# Side-chain changes at a nanobody interface with a DsrE family protein

The surface that the nanobody covers on its target, a DsrE family protein from Lactobacillaceae, combines strand, helix and loop residues, with small hydrophobic side chains lying among charged ones. All structures and outcomes described here come from computation, and none from measurement.

Target sequence: METKILLHVDQLDRIGEMTSNLTNLLNYRANHPDDHLAVIVVLNGDAIMATLTPSFREQVATFLQAPDVAFHACHNSLNSHGINPNQLQSGVEVVEAGVVDLAIQQDRGFRYIKP

Starting nanobody: QVQLVESGGGLVQPGGSLRLSCAASGSIFSFYRMGWYRQAPGKQRELVAHITSNGGANYADSVKGRFTISRDNAKNTVYLQMNSLKPEDTAVYYCNEIFFFGSNFNGLNARFADSWGQGTQVTVSS

Here is the predicted structure of the unmutated complex.
């Protein structure tokens, strides 16, 4: 079974739930080795400010060790918060517009979940 | 579904050059990072080069300095200029979007790509 998950995080106080969902999904994959998982996390809105915190950076580095997890940061949200894209940790992909990314990925079969 | 058509392969002698093209269908193809992969007989498909939507290029060590990736977003086309070709470059070459970009070059994974093109054969032989 192939499962494509799109986690949309646009609020700072939902980063903890994002982390919990990712952990649960990776545990599910470990317990169901015949199932395939793909997870894209899209960060926009105020959640973009989390990308500069040490705790978030460490968690993301751990999650990105999985070959089926990706993090996308909305360029427009970075600009709105005065964050230069070169401040982001390695492995976080910058996309021009988070909402456009969400639309494209849903058209490609990623299931939308807002933590 | 994105459809991908690779072309430009052929038979060349060692030291020769080829220019591969990848035409993609889809109005939003310029939005994402693109990669060139290759697969030799009996080997796993490997990423050899990738390019951001804005033109930032990265290469595998085995091709660095010899291959150049470029893109024309207006034509939804990605190119791979291959110079100083070696017999070990013999493979079928494929393009695709990069879905899972890790923190380094070897962390990339295209396992969940919806489709692959037929590829284009590159043969380097004396």
């Amino acid at each position: 079974m192939e499962t494509k998950i799109l986690l949309h995080v646009d609020q700072l106080d939902r980063i903890g739930e994002m982390t919990s969902n990712l952990t649960n999904l990776l545990n599910y994959r470990a317990n169901h080795p015949d199932d395939h998982l793909a997870v894209i996390v899209v960060l926009n809105g105020d959640a973009i400010m989390a990308t500069l915190t040490p705790s978030f950076r460490e968690q993301v580095a751990t999650f990105l060790q999985a070959p089926d997890v990706a993090f996308h940061a909305c360029h427009n949200s970075l600009n709105s918060h005065g964050i230069n894209p070169n401040q982001l940790q390695s492995g976080v992909e910058v996309v021009e517009a988070g909402v456009v990314d969400l639309a494209i990925q849903q058209d490609r079969g990623f299931r939308y979940i807002k933590p | 579904q994105v459809q991908l058509v690779e072309s430009g392969g052929g038979l060349v002698q060692p030291g020769g050059s080829l220019r591969l093209s990848c035409a993609a269908s889809g109005s939003i193809f310029s939005f994402y990072r693109m990669g060139w992969y290759r697969q030799a007989p009996g080997k796993q498909r490997e990423l050899v080069a990738h390019i951001t939507s804005n033109g930032g290029a990265n290469y595998a060590d085995s091709v660095k300095g010899r291959f150049t990736i470029s893109r024309d977003n207006a034509k939804n086309t990605v190119y791979l200029q291959m110079n100083s070709l070696k017999p070990e470059d013999t493979a079928v070459y494929y393009c695709n979007e990069i879905f899972f970009f890790g923190s380094n070059f070897n962390g990339l994974n295209a396992r969940f790509a919806d489709s692959w093109g037929q590829g284009t054969q590159v043969t380097v032989s004396s």

Residues are numbered sequentially along each chain, not by an antibody scheme. Each candidate makes one change to the reference, the best design so far, and is compared with it.

## CDR3 and the target's strands

The binder change D114R, in CDR3, is predicted to weaken binding. D114 forms a salt bridge with target K4, on a strand. Reversing the charge removes that pair, and the arginine instead donates a hydrogen bond to the backbone of target D107 and lies against target R108. Binder F100 and F112 gain contacts, while binder F31 loses target D101. The new interactions may be too little to offset placing a positive side chain near the target's lysine and arginine.

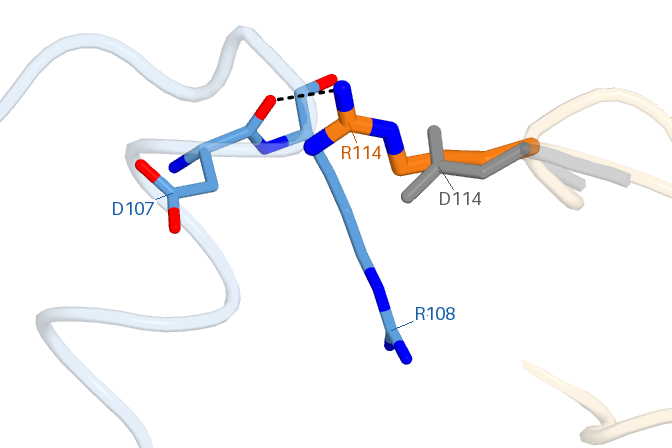
D114R with target D107 and R108, the old binder laid onto the new pose; the old side chain is gray, the new one orange and target residues blue. Only one of the repeated predictions is pictured each time, with dashes for its possible hydrogen bonds; the text follows the consensus of the predictions, so the two can differ.

Weaker binding is also predicted for F112I. The binder's phenylalanine rests against target E2, A38 and D68, whereas the shorter, branched isoleucine finds no stable partner. Some packing appears elsewhere, but binder I28 leaves target I104 and the salt bridge from binder D114 to target K4 breaks. The ring probably supplies reach that isoleucine lacks.

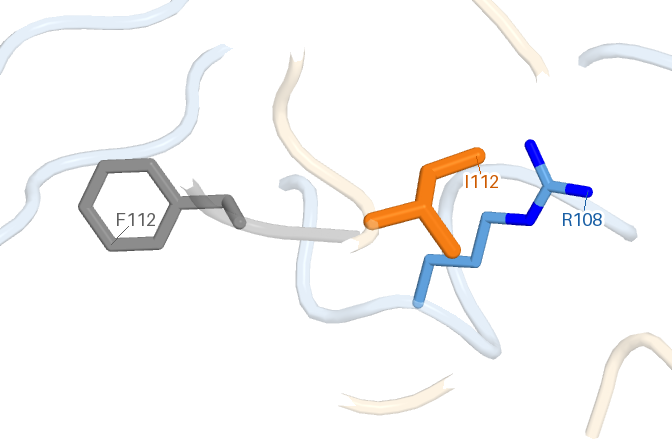
F112I with target R108, the old binder superimposed on the new pose.

F100Y is predicted to weaken binding greatly. In the reference, binder F100 packs against A38 on a target strand; with tyrosine, the nanobody cannot be placed reliably on the target. The only addition is a hydroxyl, which suggests that the site has either no room at the tip of the ring or no partner for a buried polar group.

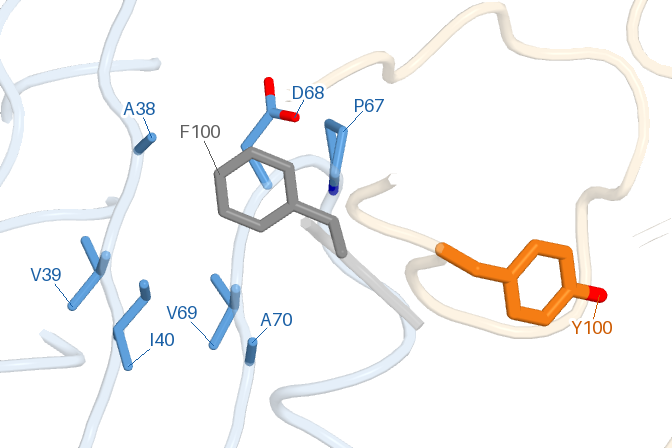
F100Y with target A38 to I40 and P67 to A70.

The N109M candidate shows a large drop in predicted binding. Binder N109 has no persistent contact with the target, and the methionine variant gives no dependable complex, so contacts do not explain the result. The asparagine may help CDR3 hold its shape.

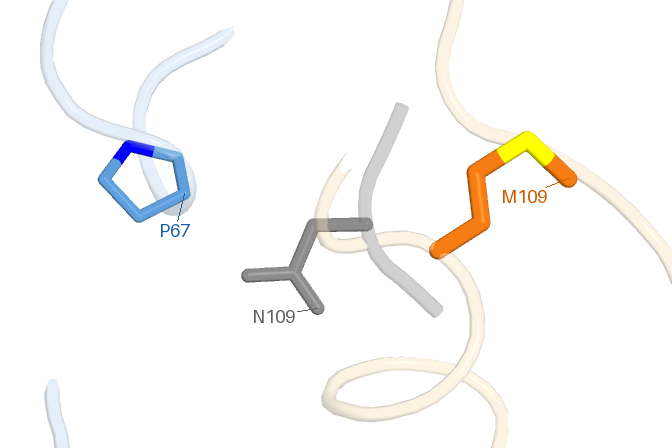
N109M with target P67, the variant laid onto the earlier design's pose.

## CDR1 and CDR3 against the target's helices and loops

Y32W, in CDR1, is expected to weaken binding sharply. Binder Y32 hydrogen-bonds to target D101 and Q105 and leans on I104, all on one helix. Tryptophan is bulkier and lacks the hydroxyl, so it probably cannot reproduce this arrangement, although its pose is too uncertain to inspect. The starting design is still the reference.

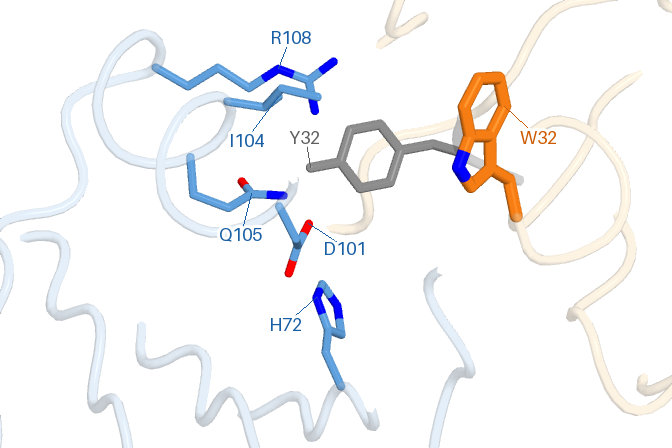
Y32W with target H72, D101, I104, Q105 and R108.

G102V, in CDR3, is predicted to strengthen binding. The glycine only grazes target G91, while valine packs against P67 in a target loop. Elsewhere, binder F99 gains a backbone hydrogen bond to target H72 and packing against Q105, and binder F31 exchanges target I104 for A97. The salt bridge between binder D114 and target K4 is lost, so that pair appears dispensable in this setting. A small hydrophobic side chain suits the nonpolar proline ring, and replacing glycine may also steady the loop. This candidate becomes the reference.

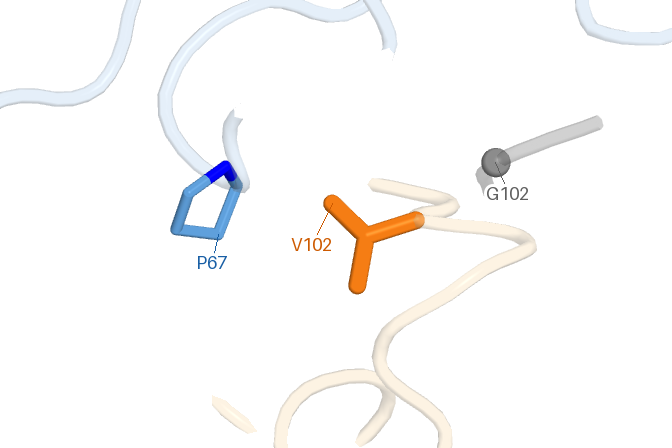
G102V with target P67.

Back in CDR1, F29Y greatly weakens predicted binding. Binder F29 makes no lasting contact with the target, and the variant has no well-defined docking position, leaving the cause unresolved. One possibility is that the ring supports CDR1 from within, where a hydroxyl would be poorly tolerated.

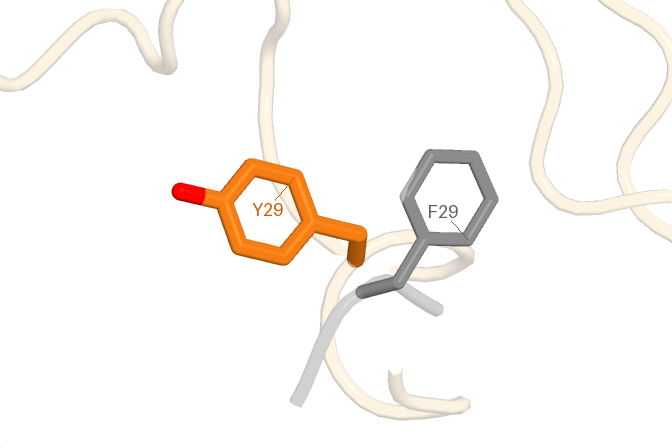
F29Y, with no target residue near enough to be drawn.

With F112L, in CDR3, binding is predicted to be much weaker. In the current reference, binder F112 touches target K4, A38 and F110; the leucine variant yields no trustworthy pose. Leucine and isoleucine both keep the position hydrophobic and both do worse, albeit against different references. This points to a need for the size or flat face of the ring.

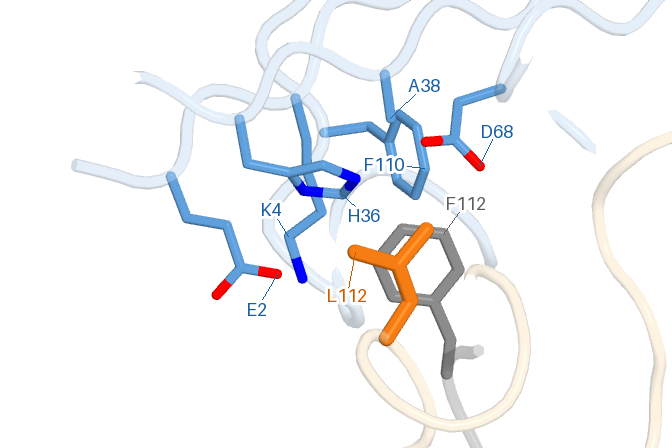
F112L with target E2, K4, H36, A38, D68 and F110.

The CDR1 change F31L is predicted to weaken binding substantially. Binder F31 spreads over target V95, E96, A97, V100 and D101, spanning a strand, a loop and a helix. Leucine retains V95 and E96 but falls short of the rest. In CDR3, F99 also loses target F110, and R111 loses a hydrogen bond to the backbone of target P67. The broad ring seems both to cover this patch and to help seat the whole binder.

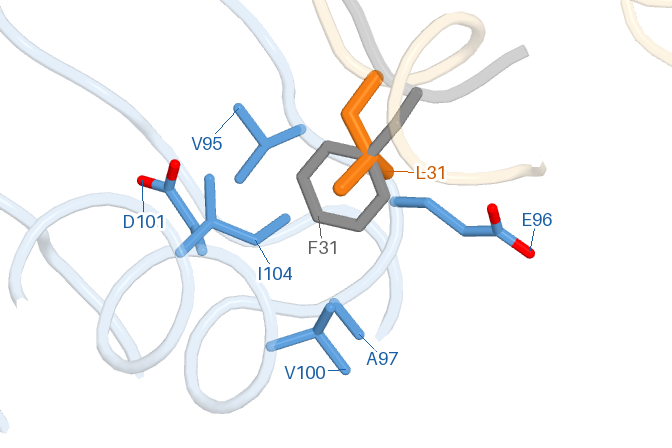
F31L with target V95, E96, A97, V100, D101 and I104.

## The surface around target L64 and V94

S103P, in CDR3, strengthens predicted binding. The serine has no consistent partner, whereas proline lies against target L64, in a helix, and G91, in a loop. Its neighbors engage further, with binder V102 reaching target L64 and binder F100 reaching target V39. Binder D114 also gains a salt bridge with target R108, although binder R111 loses its hydrogen bond to target P67 and binder F112 moves off target K4. Proline offers a compact nonpolar surface and restricts the backbone, and either property could account for the gain. P103 is carried forward with V102.

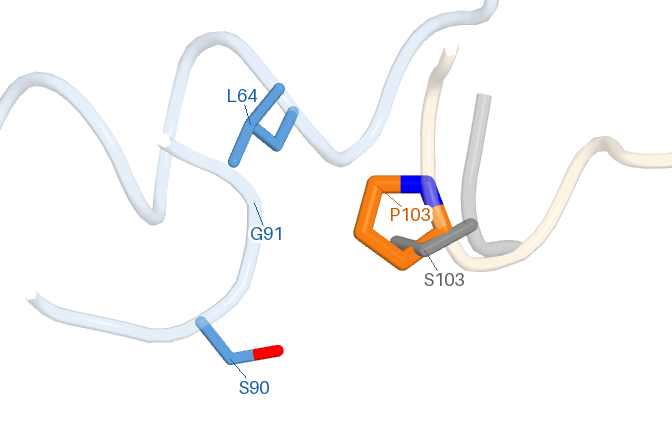
S103P with target L64, S90 and G91.

In CDR2, N54Q is predicted to strengthen binding. Binder N54 does not stay in contact with the target, but glutamine packs against V94 on a target strand. The extra methylene plausibly provides the reach while preserving the polar amide. The salt bridge from binder D114 to target R108 disappears, yet the candidate still comes out ahead, and Q54 joins the reference.

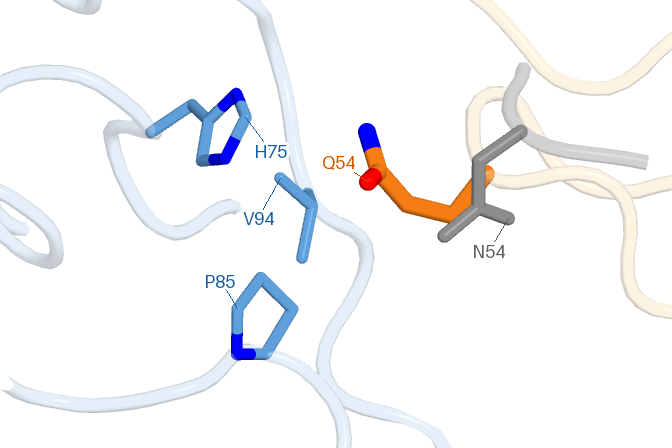
N54Q with target H75, P85 and V94.

## CDR3 and CDR2 along the target's sheet

Predicted binding weakens markedly with F99L. Binder F99 packs among target I40, Q105, R108 and F110 and makes a backbone hydrogen bond to target H72. Leucine keeps only the packing on R108, and the backbone hydrogen bond shifts to Q105. Binder F112 and D114 pick up polar contacts with target R108, but binder E97 loses its salt bridge to that residue. Binder Y32 also loses its hydrogen bond to target Q105, and binder V102 leaves target L64. The ring apparently fills a space between strand and helix, and a smaller side chain lets the surrounding contacts rearrange.

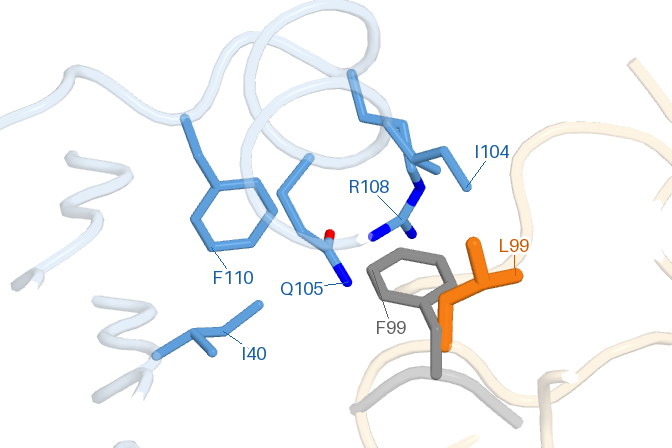
F99L with target I40, I104, Q105, R108 and F110.

R111M leaves predicted binding essentially unchanged. Binder R111 forms a salt bridge with target E2 and a hydrogen bond to the backbone of target L37, while methionine merely brushes target H36. Binder F99 also loses its packing on target Q105. The arginine's polar contacts may contribute little overall, as is common where water competes for the same groups. With no advantage to the change, the reference keeps R111.

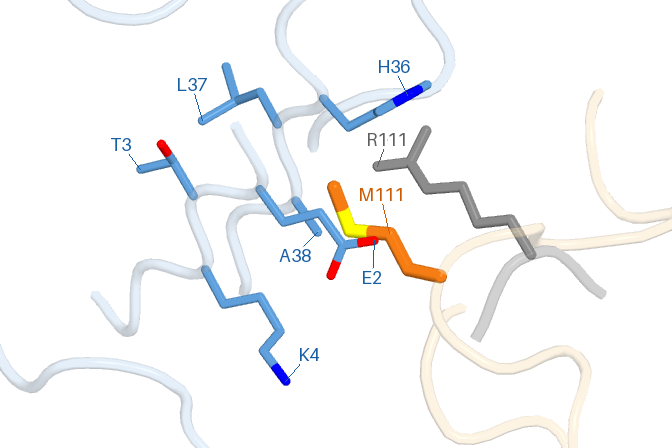
R111M with target E2 to K4 and H36 to A38, the old binder overlaid on the new pose.

A large loss of binding is predicted for S53R, in CDR2. Binder S53 hydrogen-bonds to the backbone of target V94, and arginine gives this up to lie against target E96, without forming a salt bridge. Losses extend into CDR3, where F99, F101 and V102 part from target Q105, E93 and P67, respectively. A short hydroxyl side chain seems suited to this close approach, whereas a long one may push the binder out of position despite the nearby negative charge.

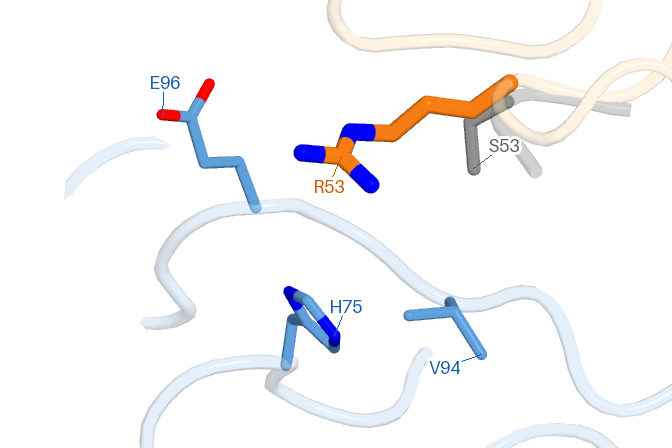
S53R with target H75, V94 and E96.

F100V is predicted to weaken binding severely. In this reference, binder F100 sits among target A38, V39, I40, D68, V69, A70 and F110, a largely nonpolar site built mainly from strands. No reliable complex emerges with valine, which is probably too small to fill it. Together with the tyrosine result, this suggests a site that selects for both the size and the nonpolar tip of phenylalanine.

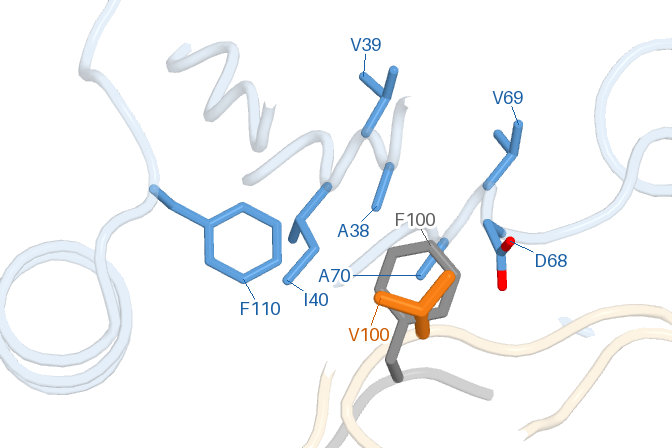
F100V with target A38 to I40, D68 to A70, and F110.

## The whole interface

The best design overall carries N54Q, G102V and S103P. Its interface is modelled with confidence, and it is predicted to bind far more strongly than the starting nanobody.

Final sequence: QVQLVESGGGLVQPGGSLRLSCAASGSIFSFYRMGWYRQAPGKQRELVAHITSQGGANYADSVKGRFTISRDNAKNTVYLQMNSLKPEDTAVYYCNEIFFFVPNFNGLNARFADSWGQGTQVTVSS

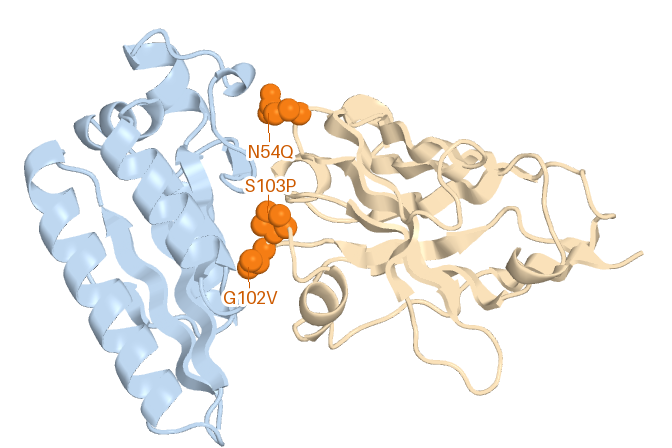
The final complex, with the target in pale blue, the binder in pale orange and side chains that differ from the start as orange spheres.

The predictions favor a binder with an aromatic core. Binder F100 occupies the site around target A38, I40 and A70, with F112 beside it at A38, and binder F99 spans target I40, Q105, R108 and F110. In CDR1, F31 covers the patch around target V95 and V100, while Y32 hydrogen-bonds to target D101 and Q105.

Around that core, the predictions favor modest additions of packing where the binder otherwise makes little contact: valine at 102 and proline at 103 against target L64, P67 and G91, and glutamine at 54 against target V94, next to a small hydrogen-bonding serine at 53. The salt bridges from binder R33 to target E93 and from binder E97 to target R108 are present in both the starting and final designs but are not tested directly, while that of binder R111 appears optional.

The changes to avoid, by these predictions, are aliphatic replacements for the core rings, a hydroxyl on binder F100, tryptophan at 32, and arginine at 53 or 114. Binder F29 and N109 are also best retained, since the change tried at each greatly weakens predicted binding even though neither residue holds a steady contact with the target.